Antibody Fv mutations against an Actinomycetes muconolactone isomerase domain protein

The target is a muconolactone isomerase domain-containing protein from an Actinomycetes bacterium: MLFHVDARIPEGVDITPLLADEVAAVAELRRIGFIEQLFRRPDGSGAYLIVESESEATAQDTLDALPFPRAGLMVMYVTAIERM

The starting Fv, numbered sequentially along each chain, is: VH: DVQLQESGPSLVKPSQTLSLTCSVTGDTSSSIFWSWIRKFPGNRLEYMGFVFNEDLSHYNPSLKSRISITRDTSKNQYYLDLNSVTTEDTATYYCANLALDYWGQGTLVTVSA VL: DIVLTQSPATLSVTPGNSVSLSCRASQSVRDRLHWYQQKSHESPRLLIKYADELESGIPSRFSGSGSGTDFTLSINSVETEDFGMYFCQQASFSTTTFGGGTKLEIK

Nothing here is measured in a lab, and both the structures and the outcomes are computed predictions.

The first candidate carries heavy-chain S31R/F52L, and its predicted affinity rises. In CDR-H2, F52 rests against target A65, whereas leucine reaches both T62 and A65 and may fit that helix better. The new CDR-H1 arginine only grazes target A24 and E28. Heavy-chain F33 and light-chain F93 pick up contacts with target A25 and T62, respectively, while heavy-chain S29 loses its hydrogen bond to target D21. Neither mutation can be credited alone, and the pair becomes the parent.

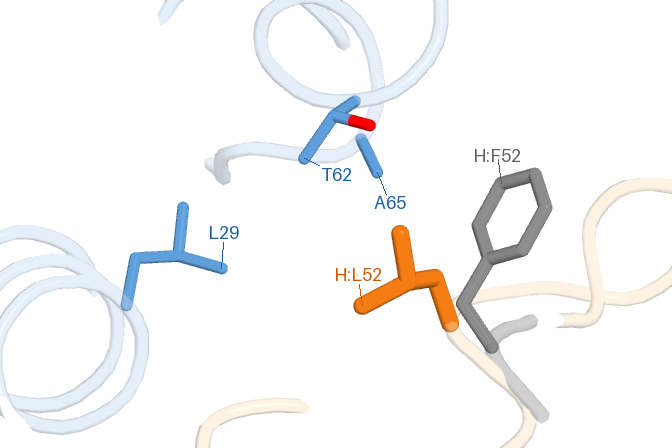
Heavy-chain F52L beside target L29, T62 and A65, with the old side chain gray, the new one orange and target residues blue. Here and below, any dashes link polar atoms that lie close in one sampled model; the discussion ignores those that don't recur across predictions.

The binder with heavy-chain A99R is predicted to underperform the parent by a wide margin. A99, in CDR-H3, lies against target E28 and R31 and hydrogen-bonds to both through its backbone. The variant cannot be placed reliably, but a long, positive side chain probably crowds this spot and repels target R31. The parent stays.

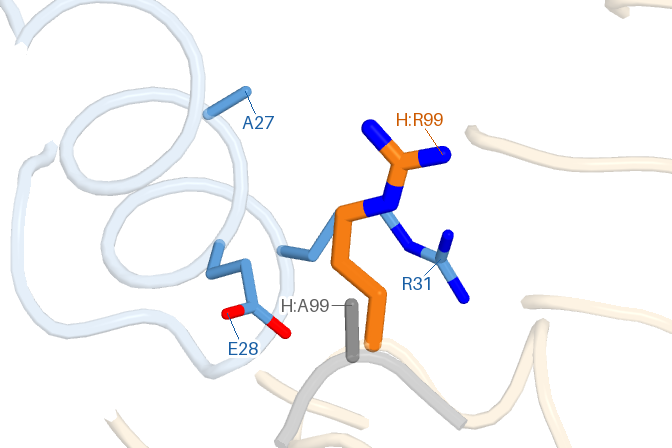
Heavy-chain A99R, overlaid on the parent's pose, with target A27, E28 and R31.

Set against the parent, the heavy-chain F50L/light-chain F93L variant shows inferior predicted binding and is dropped. F50, in CDR-H2, touches target I32, and leucine there does not. F93, in CDR-L3, spreads across target I32, F34, S53, T58 and T62 and makes a backbone hydrogen bond with I32. Its replacement gives up that bond along with S53 and T58. Shrinking two aromatic residues at once may leave the hydrophobic patch poorly covered.

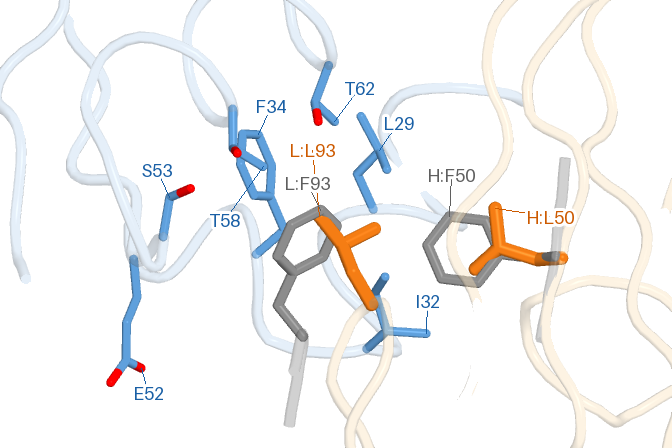
Light-chain F93L and heavy-chain F50L with target L29, I32, F34, E52, S53, T58 and T62.

With light-chain Y50R/A91E, predicted affinity falls sharply. Y50, in CDR-L2, leans on target R31 and hydrogen-bonds to its backbone, while arginine makes no lasting contact. In CDR-L3, E91 keeps the alanine's contact with target I32 and adds a hydrogen bond to its backbone and a salt bridge with target R31. These gains may not repay losing the tyrosine and burying a charge. The pair is discarded.

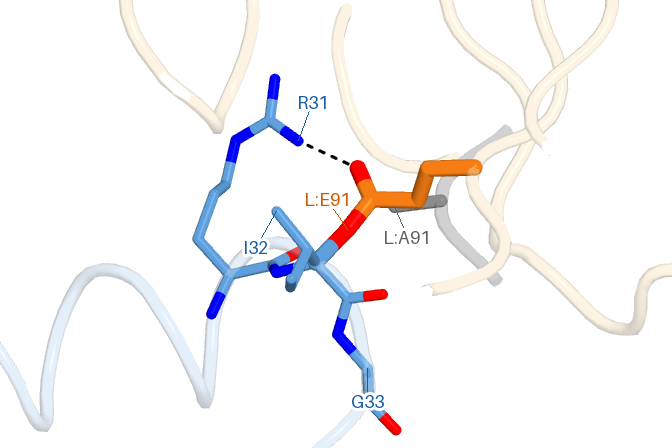
Light-chain A91E with target R31, I32 and G33.

The binder with light-chain R32Y/H34K is predicted to fall far short of the parent and is not kept. In CDR-L1, R32 hydrogen-bonds to the backbone of target G33 and I35 and lies against E36, while H34 skims target R31. No dependable complex emerges. Lost hydrogen bonds and a lysine beside the target's arginine are both plausible causes.

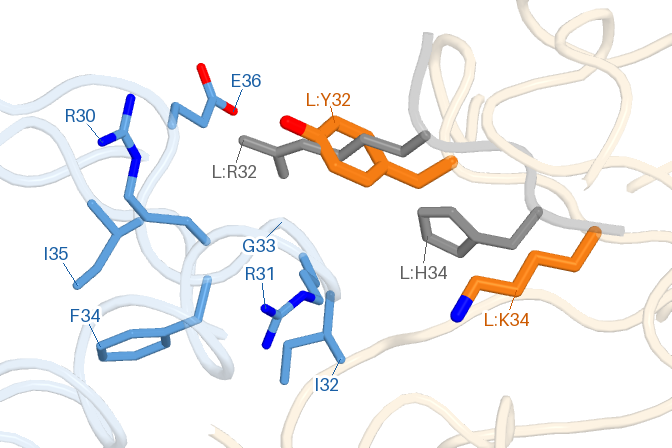
Light-chain R32Y/H34K with target residues R30 through E36.

The light-chain R32N/F93M variant is indistinguishable from the parent in predicted binding. N32 trades the arginine's hydrogen bonds for faint contacts along target R30 to G33. M93 retains the backbone bond with target I32 and the hydrophobic contacts with I32 and F34. The arginine therefore seems dispensable, at least in this combination. The parent is unchanged.

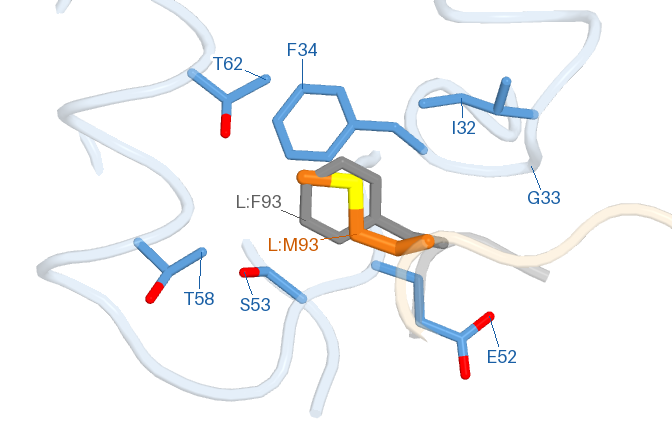
Light-chain F93M with target I32, G33, F34, E52, S53, T58 and T62.

Heavy-chain F50I/light-chain H34E lowers predicted affinity and is set aside. Like leucine before it, I50 fails to reach target I32. E34 turns the histidine's glancing contact with target R31 into a salt bridge, but light-chain Y36 loses its hydrogen bond to that arginine, and light-chain F93 loses its backbone bond. The new charge pair may displace existing interactions, though its effect cannot be separated from that of F50I.

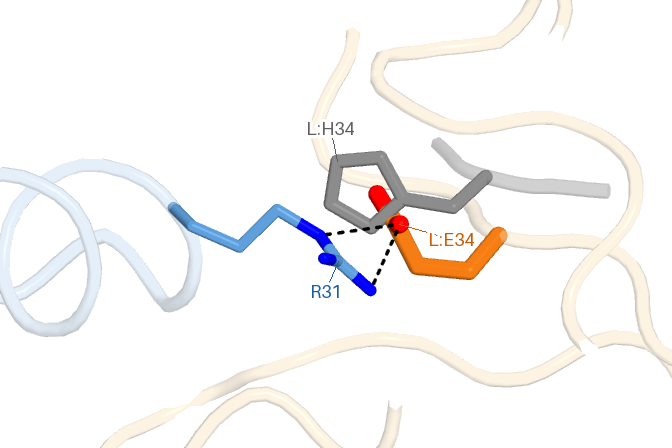
Light-chain H34E with target R31.

The binder with heavy-chain N53S/light-chain F93M is predicted to match the parent, which is retained. In CDR-H2, N53 is only at the fringe of target A65 and R70, and serine stays near R70. M93 covers target I32, F34 and T62, this time without the backbone bond, and heavy-chain F50 slips off target I32. Neither lost interaction appears essential, and methionine again seems an adequate hydrophobic substitute.

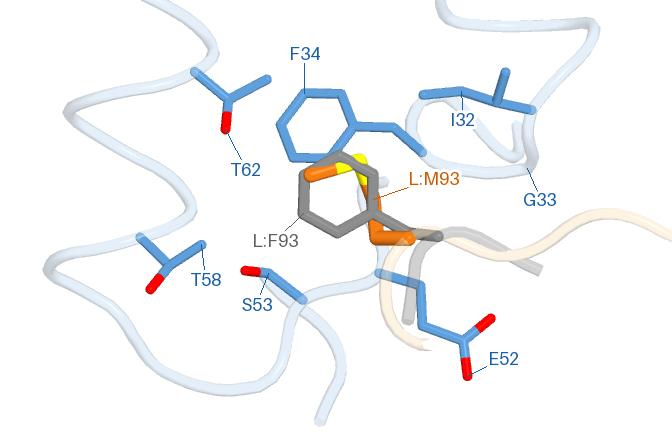
Light-chain F93M with target I32, G33, F34, E52, S53, T58 and T62.

Compared with the parent, the heavy-chain R31L variant shows about the same predicted binding and is not adopted. The arginine only brushes target A24 and E28, and leucine brushes E28. A hydrogen bond also appears between heavy-chain H58 and target E54. Positive charge at heavy-chain position 31 seems to contribute little.

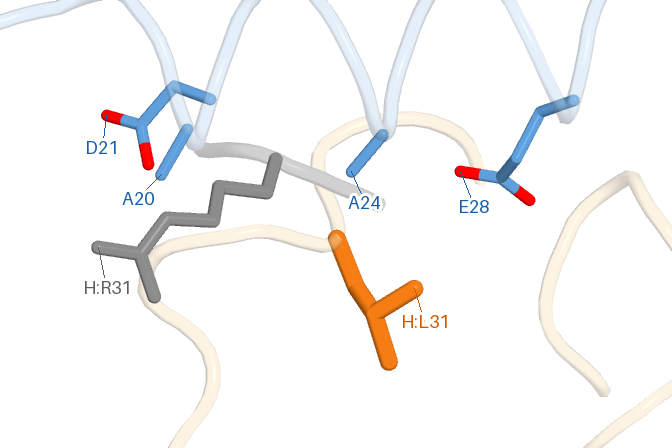
Heavy-chain R31L with target A20, D21, A24 and E28.

With heavy-chain A99Y/light-chain R32H, predicted affinity drops steeply, and the parent stands. The mutations replace the alanine nestled against target E28 and R31 and the arginine bonded to the target's G33 and I35 backbone. The variant's placement is too uncertain to yield contacts. Since A99R alone fares as badly, bulk at position 99 is a likely cause, although R32H may contribute.

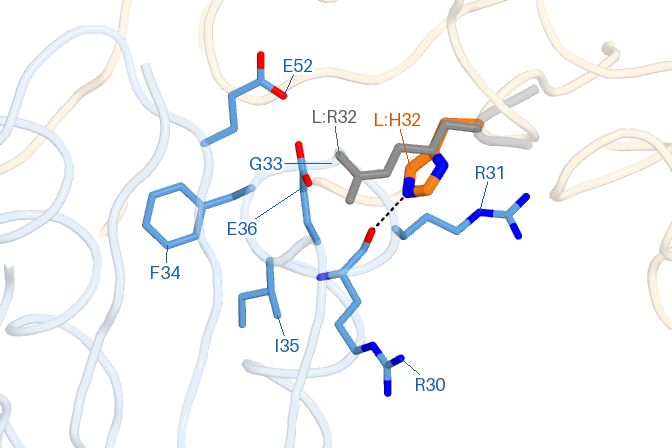
Light-chain R32H with target R30, R31, G33, F34, I35, E36 and E52.

The binder with heavy-chain S30R is expected to perform on a par with the parent and is not carried forward. This CDR-H1 serine has no consistent partner, whereas arginine forms a salt bridge with target D21. Heavy-chain F50 meanwhile loses target I32. A charge pair at the rim probably gains little because water competes for both partners.

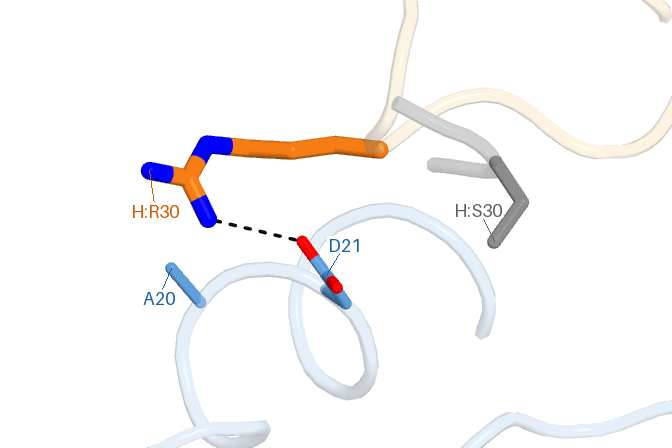
Heavy-chain S30R with target A20 and D21, the parent overlaid on the variant's pose.

Against the parent, the light-chain F93D/S94R variant has inferior predicted binding and is left behind. D93 gives up the ring's broad coverage and merely skirts target I32 and E52. R94 reaches target S53 and E54, which serine does not, but the salt bridge from heavy-chain D101 to target R31 disappears. Aspartate is probably a poor match for a hydrophobic patch flanked by glutamates.

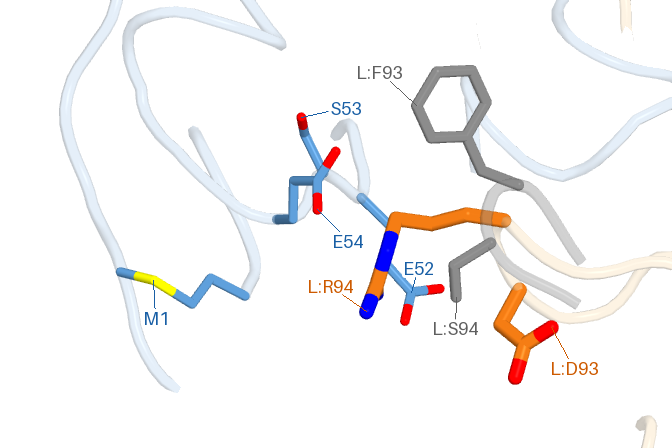
Light-chain F93D/S94R with target M1, E52, S53 and E54, the parent overlaid on the variant's pose.

Heavy-chain W34L raises predicted affinity and becomes the parent. Neither tryptophan nor leucine at this CDR-H1 position stays in touch with the target. Heavy-chain N97 gains contact with target E28, but heavy-chain R31 and D101 come close to like charges at target R70 and E28, respectively. The contacts do not explain the gain, which may reflect a shift in how the loops are supported.

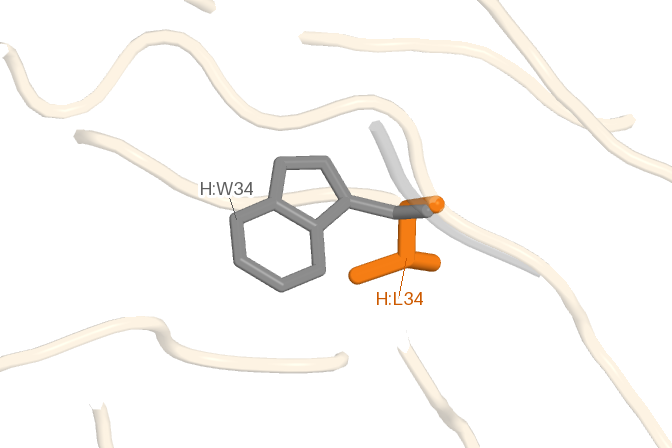
Heavy-chain W34L, with no target residue near enough to draw.

The binder with heavy-chain L56M is predicted to equal the parent, which remains in place. In CDR-H2, leucine sits against target D61 and T62, while the more flexible methionine makes only light contact with these and T58. Heavy-chain N97 also loosens against target E28. Close packing at position 56 appears to matter little.

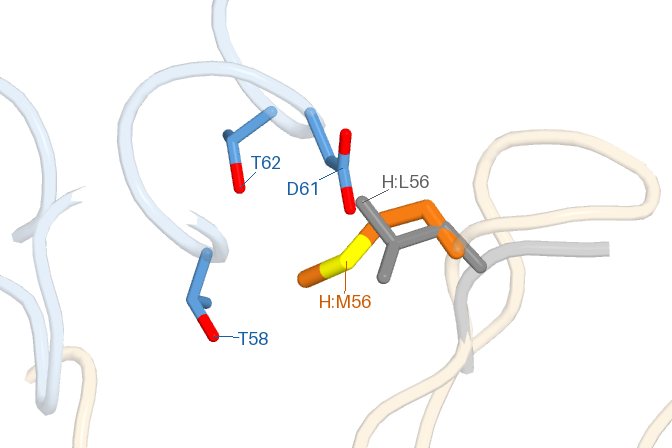
Heavy-chain L56M with target T58, D61 and T62.

The light-chain K49E/F93Y variant compares unfavorably with the parent in predicted binding and is dropped. Framework residue K49 lies just within reach of target R31, and glutamate forms a salt bridge with it, while heavy-chain D101 loses its own. Y93 keeps most of the phenylalanine's contacts and adds a hydrogen bond to target T62. The acids may compete for one arginine, or the hydroxyl may be costly to bury.

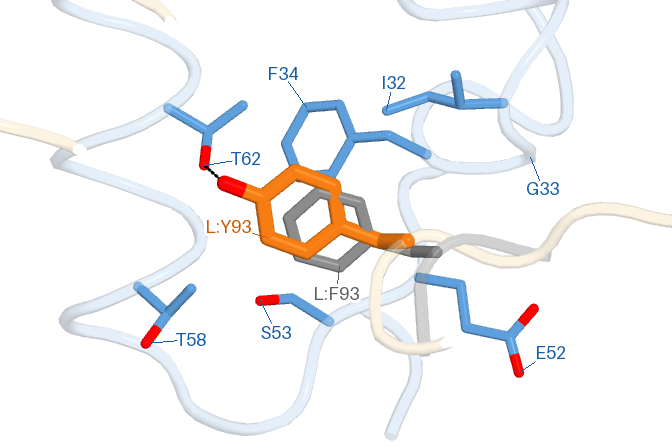
Light-chain F93Y with target I32, G33, F34, E52, S53, T58 and T62.

With heavy-chain L56M/H58K, predicted affinity rises. M56 rests on target D61 but gives up T62. H58, also in CDR-H2, hardly reaches target E54, whereas the longer, positively charged lysine forms a salt bridge with it. Because L56M alone is neutral on the same parent, H58K probably supplies the gain. Both mutations enter the parent.

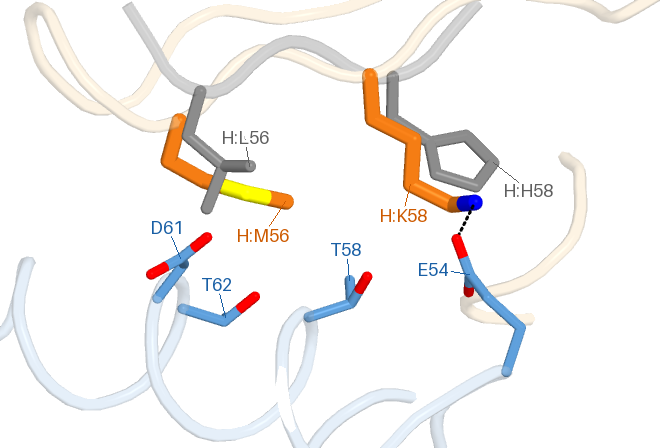
Heavy-chain L56M/H58K with target E54, T58, D61 and T62.

The binder with heavy-chain L98Q/light-chain Y50H is predicted to trail the parent badly and is not kept. L98, in CDR-H3, lies against target E28 and I32 and bonds to E28 through its backbone. Y50 hydrogen-bonds to target R30 and the R31 backbone. The variant has no trustworthy modelled placement. Either a polar group beside target I32 or a ring too short for those bonds could be responsible.

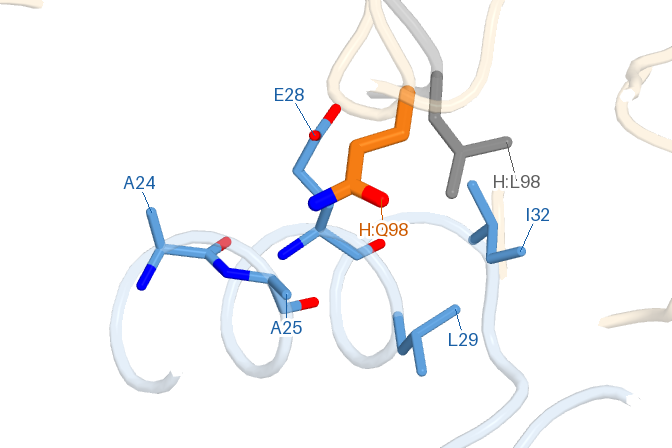
Heavy-chain L98Q, overlaid on the parent's pose, with target A24, A25, E28, L29 and I32.

The best design overall carries heavy-chain S31R/W34L/F52L/L56M/H58K and the original light chain. It has a confidently modelled interface and is predicted to bind far better than the starting Fv: VH: DVQLQESGPSLVKPSQTLSLTCSVTGDTSSRIFLSWIRKFPGNRLEYMGFVLNEDMSKYNPSLKSRISITRDTSKNQYYLDLNSVTTEDTATYYCANLALDYWGQGTLVTVSA VL: DIVLTQSPATLSVTPGNSVSLSCRASQSVRDRLHWYQQKSHESPRLLIKYADELESGIPSRFSGSGSGTDFTLSINSVETEDFGMYFCQQASFSTTTFGGGTKLEIK

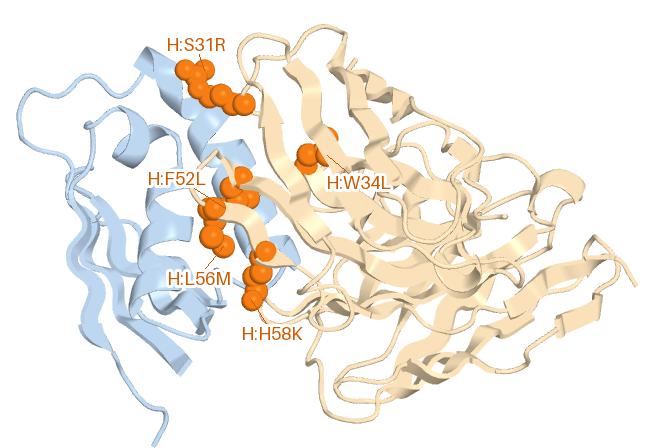
The final complex, with the target pale blue, the binder pale orange and side chains that differ from the start as orange spheres.

The predictions favor a binder centered on target E28, R31 and I32. Heavy-chain N97 and the backbone of L98 and A99 supply hydrogen bonds there, with a small side chain preferred at 99 and leucine retained at 98. Target R31 is served by heavy-chain D101 and light-chain H34, Y36 and Y50. Light-chain position 93 suits phenylalanine or methionine over target I32 and F34. Toward the edges, the favored designs have heavy-chain L52 on target T62 and A65, heavy-chain K58 paired with target E54, and leucine at the non-contacting heavy-chain position 34.

The predictions disfavor bulk at heavy-chain position 99. They also argue against adding acids around target R31, putting aspartate at light-chain position 93, and replacing heavy-chain F50, heavy-chain L98 or light-chain Y50, although each of these is tested only alongside a second mutation.